# A minibinder on the helical face of 5-formyltetrahydrofolate cyclo-ligase

The binder covers a largely helical surface of its target, 5-formyltetrahydrofolate cyclo-ligase, where leucine, methionine and aromatic side chains lie among charged ones. All structures and outcomes here are a model's predictions, and none has been checked by experiment.

Target sequence: MEKSELRKQYKQKRKQLTEDEIRLRSLDLLRQLKETDVFENQVFHIFLPIEKRKEVFTWFFIEFLRMKGKTIVVSKCDFKTTTLEHFRLDKDTILKENHYGVPEPIEAKRVMPKELDVVFVPLLISDSNKYRVGYGKGFYDRFLAECREDVRTIGLNFFEPIDHITDVNSYDVSLSEVVFNSN

Starting binder, 72 residues in three helices: MSKSDESDFFYLEPRVRKVLKELGFTEKQVNKFIRFVFYGEPLGKFEDEDSIGDKMFDVTFEVVDKSRKERQ

Substitutions are always in the binder. Each mutant is made from, and compared with, the current lead, meaning the best design so far.

## Helix 3 and the loop before it

Binder D50, in helix 3, only grazes target M67. What does D50M do?

Result: It is predicted to impair binding. The methionine does pack against target M67, so the contacts leave the loss unexplained.

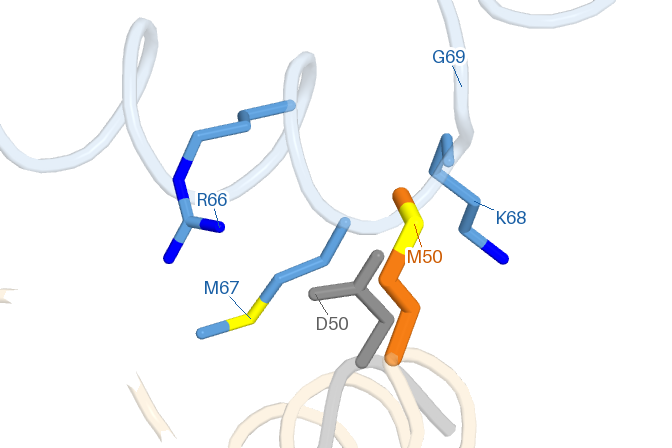
D50M beside target R66, M67 and K68, with the old side chain gray, the new one orange and target residues blue. In every panel, a dashed line is a polar contact in that particular model; the discussion ignores those that don't recur across predictions.

Binder D58 forms a salt bridge with target K34, while binder R68 pairs with target D28 but sits near the like charge of target R31. How does D58E+R68P fare?

Result: It falls far behind in the prediction, with no reliable placement on the target. Proline may disrupt the end of helix 3, or the longer glutamate may pair poorly, but the effects cannot be separated.

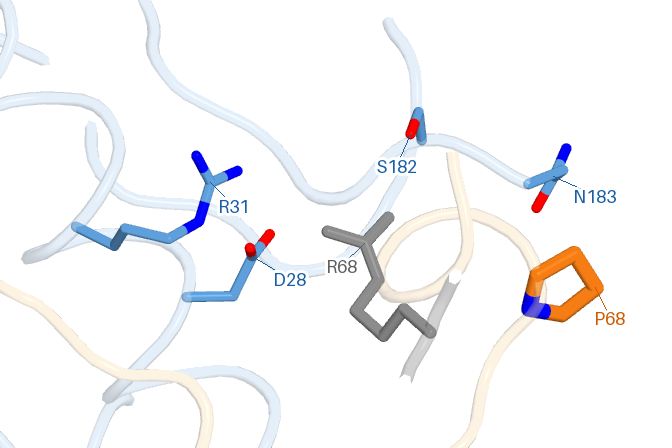
R68P, laid onto the earlier design's pose, with target D28 and R31.

In the loop, binder L43 rests against target E63. What happens with L43D?

Result: The mutant is much less likely to bind, by the model, which cannot settle on a pose. Aspartate probably both removes packing and brings a negative charge up to the target's glutamate.

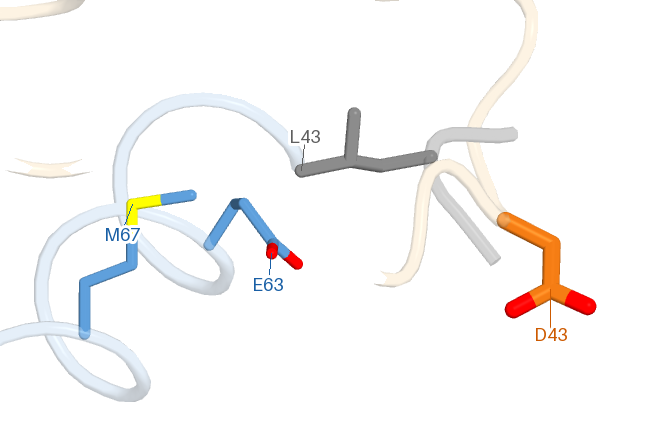
L43D with target E63 and M67.

## Around the target's arginines

Binder Y39, in helix 2, just brushes target R23. Does Y39E change anything?

Result: The prediction is about level, so the starting design stays. Glutamate also barely reaches the arginine, apparently too marginal a contact for opposite charges to help.

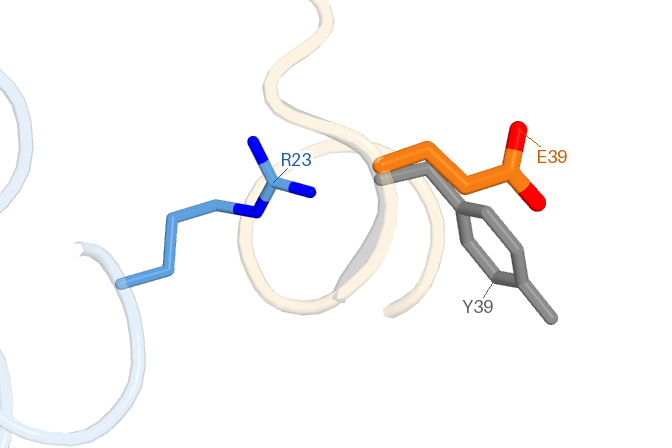
Y39E near target R23.

Binder F61, in helix 3, packs against target L27, L30, R31 and K34. What follows from F61M?

Result: This is a predicted gain, and it becomes the current lead. Methionine keeps the same partners, and binder F57 now reaches target F60. Binder R68 is no longer close to target R31, though binder D65 now approaches the like charge of target D28. A flexible hydrophobic chain may let the helix seat better than a rigid ring does.

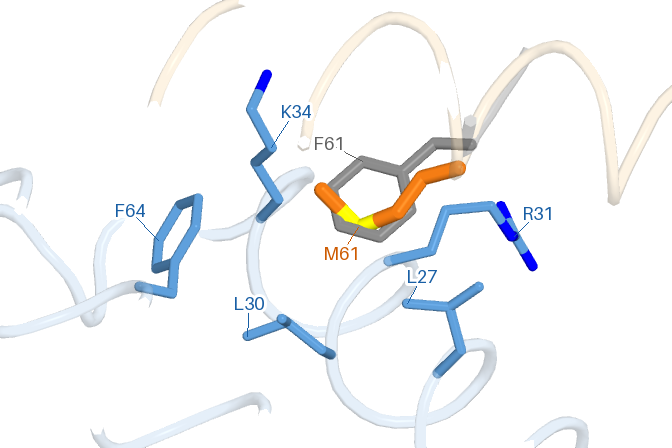
F61M among target L27, L30, R31, K34 and F64.

That D65 also packs against target R31 and forms a salt bridge with it. What about D65H?

Result: It comes out ahead in the prediction and is carried forward with F61M. Histidine packs on target R31 and hydrogen-bonds to it, probably preserving a useful contact while easing repulsion from target D28. Elsewhere, binder F57 gains target L27 and binder R68 pairs with target E21, although binder K45 comes near the like charge of target K91.

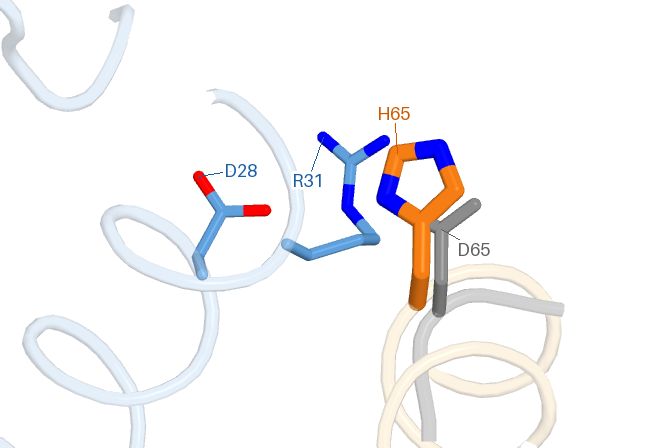
D65H with target D28 and R31.

## Hydrophobic side chains across the binder

In the current lead, F9 of helix 1 lies against target D20. How does F9M compare?

Result: Predicted binding is essentially unchanged, and the substitution is not kept. Methionine also packs on target D20, suggesting that this contact needs no ring.

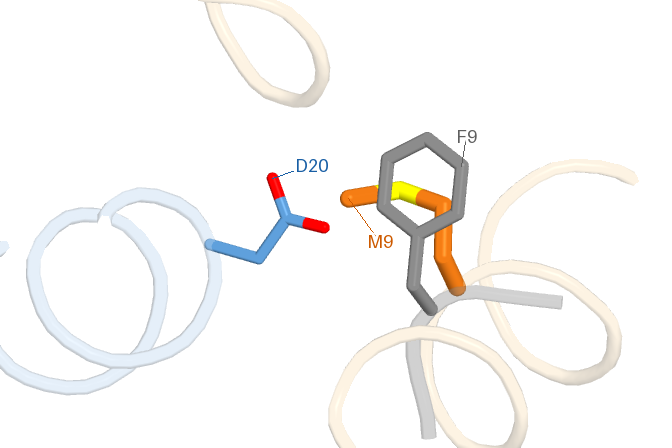
F9M beside target D20.

Binder F57, in helix 3, contacts target L27, L30, F60, E63, F64 and M67. What if it changes along with F9, as F9Y+F57N?

Result: The predicted loss is large, and no dependable pose emerges. Small, polar asparagine seems ill suited to such a greasy patch, though this pair alone cannot assign the blame.

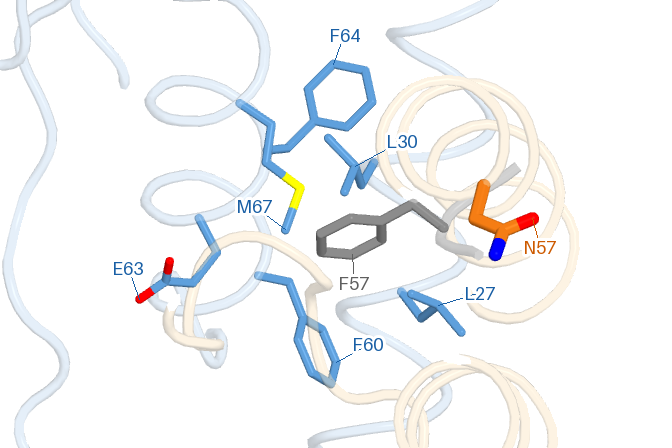
F57N, laid onto the earlier design's pose, with target L27, L30, F60, E63, F64 and M67.

Binder F36, in helix 2, lies on target W59, F60 and E63, and binder L43 shares that glutamate. Where does F36V+L43M land?

Result: It lands far behind in the prediction, without a convincing pose. Valine probably cannot cover the target's aromatic rings as phenylalanine does, but the loop substitution may also contribute.

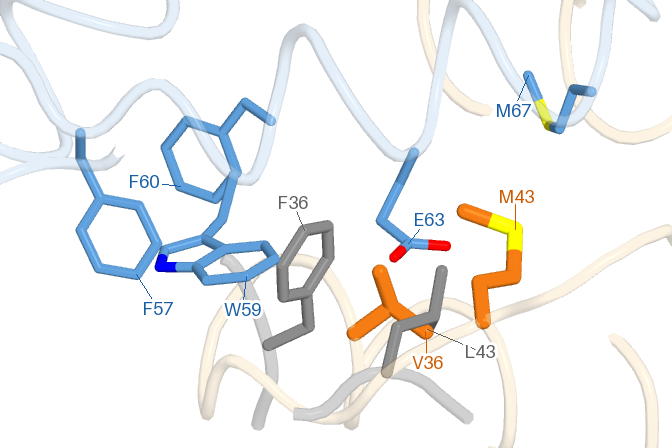
F36V+L43M with target W59, F60, E63 and M67.

Binder F38, in helix 2, makes a backbone hydrogen bond to target R23, and binder F9 touches target D20. What does adding a hydroxyl to each, F9Y+F38Y, do?

Result: The pair is predicted to impair binding severely. Binder Y9 packs on target R23 and L24, Y38 scarcely touches target R23, and binder L12 loses target L24. This end of the interface seems to have shifted at the cost of the hydrogen bond.

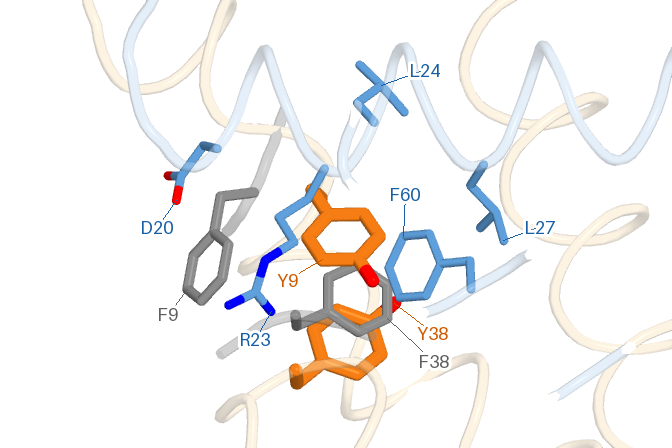
F9Y+F38Y with target D20, R23, L24, L27 and F60.

Binder M61 sits among target L27, L30, R31 and K34. With H65 now present, what does the reversion M61F give?

Result: It gives a predicted loss. The ring has the same partners, but binder F57 loses target L27, which supports the idea that methionine lets its neighbor settle more closely.

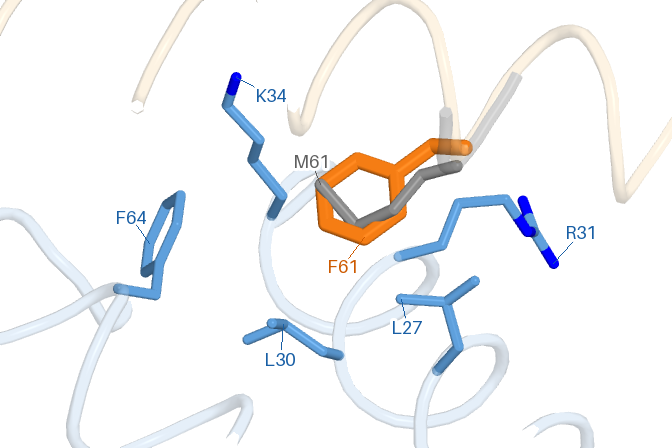
M61F among target L27, L30, R31, K34 and F64.

And F9Y alone, replacing the ring that rests on target D20?

Result: By the model, it is about as likely to bind as the current lead, which stays. Tyrosine packs on target D20 and L24, while binder R68 loses its salt bridge with target E21. Both earlier F9Y losses therefore probably owe more to the accompanying substitution, or to the combination.

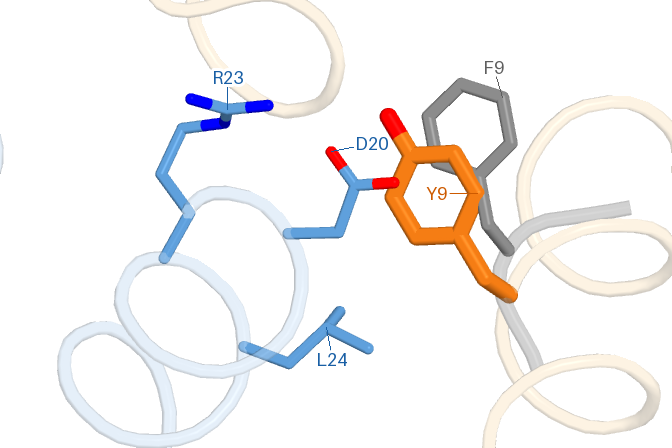
F9Y with target D20, R23 and L24.

## The rim and center of the interface

Binder D54 forms a salt bridge with target K68. Binder R68 now forms one with target E21 and packs on target L24. How does D54Q+R68M fare?

Result: The pair is predicted to improve binding and joins the current lead. Binder Q54 packs on target M67 and hydrogen-bonds to its backbone, while M68 has no lasting target contact. Binder M1 gains target R25, and binder K45 is no longer near target K91. Glutamine's close fit may be worth more than the lost salt bridges, but neither substitution is tested alone.

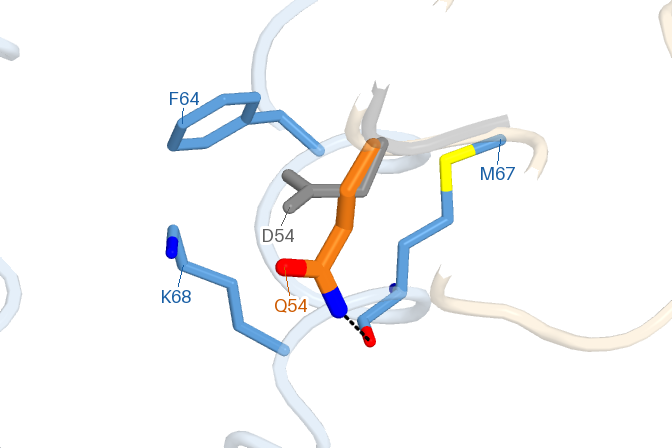
D54Q with target F64, M67 and K68.

Binder F38 still makes its backbone hydrogen bond to target R23. What does F38Y do by itself?

Result: The mutant is less likely to bind, by the model. The hydrogen bond survives, but binder L12 loses target L24 and binder V64 loses target L27. L12 also lets go in F9Y+F38Y, so the hydroxyl may disturb nearby packing.

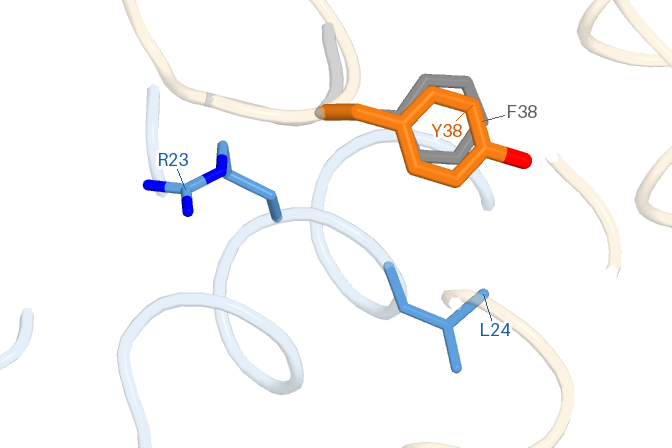
F38Y near target R23 and L24.

Binder F57 still spans target L27, L30, F60, E63, F64 and M67. What happens with F57E?

Result: A large predicted loss follows, and the model finds no pose it trusts. Glutamate would put a charge into a hydrophobic patch, next to target E63. Together with the F57N mutant, this suggests that the site needs nonpolar bulk.

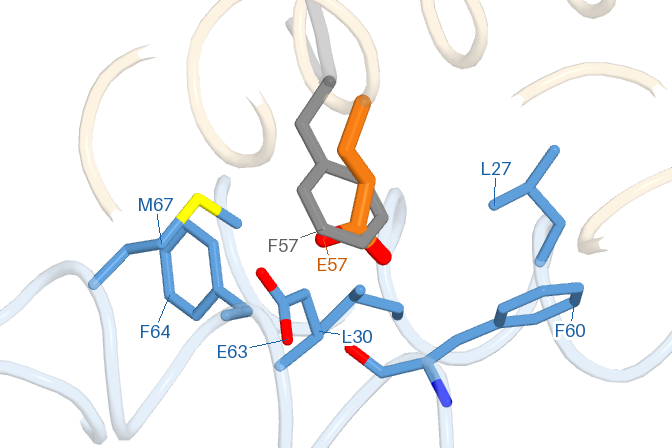
F57E with target L27, L30, F60, E63, F64 and M67.

## What the target asks of a binder

The best design is D54Q+F61M+D65H+R68M. It comes out far ahead of the start in the prediction, with a confidently modelled interface.

Final sequence: MSKSDESDFFYLEPRVRKVLKELGFTEKQVNKFIRFVFYGEPLGKFEDEDSIGQKMFDVTMEVVHKSMKERQ

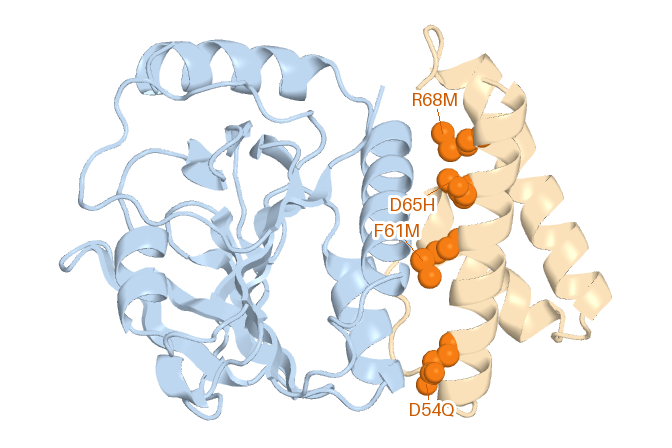
The final complex, with the target pale blue, the binder pale orange and side chains that differ from the start as orange spheres.

The predictions favor a hydrophobic center: binder F57 over the patch around target L30, F60 and F64, with flexible methionine at 61 beside it. They also favor keeping binder F36 on target W59 and F60, although it is only changed in a pair, along with leucine at 43 and phenylalanine at 38.

At the rim, they favor histidine at binder position 65, against target R31, and glutamine at 54, against target M67, the latter as tested with M68. The best design retains D50 and D58, in salt bridges with target R66 and K34. Binder positions 9 and 39 tolerate the single substitutions tried.

The predictions argue against negative charge at binder positions 43 and 57, near target E63, and against tyrosine at 38 or methionine at 50. Proline at 68 is suspect, though never isolated. Throughout, how well the hydrophobic surfaces settle together appears to matter more than holding on to every salt bridge.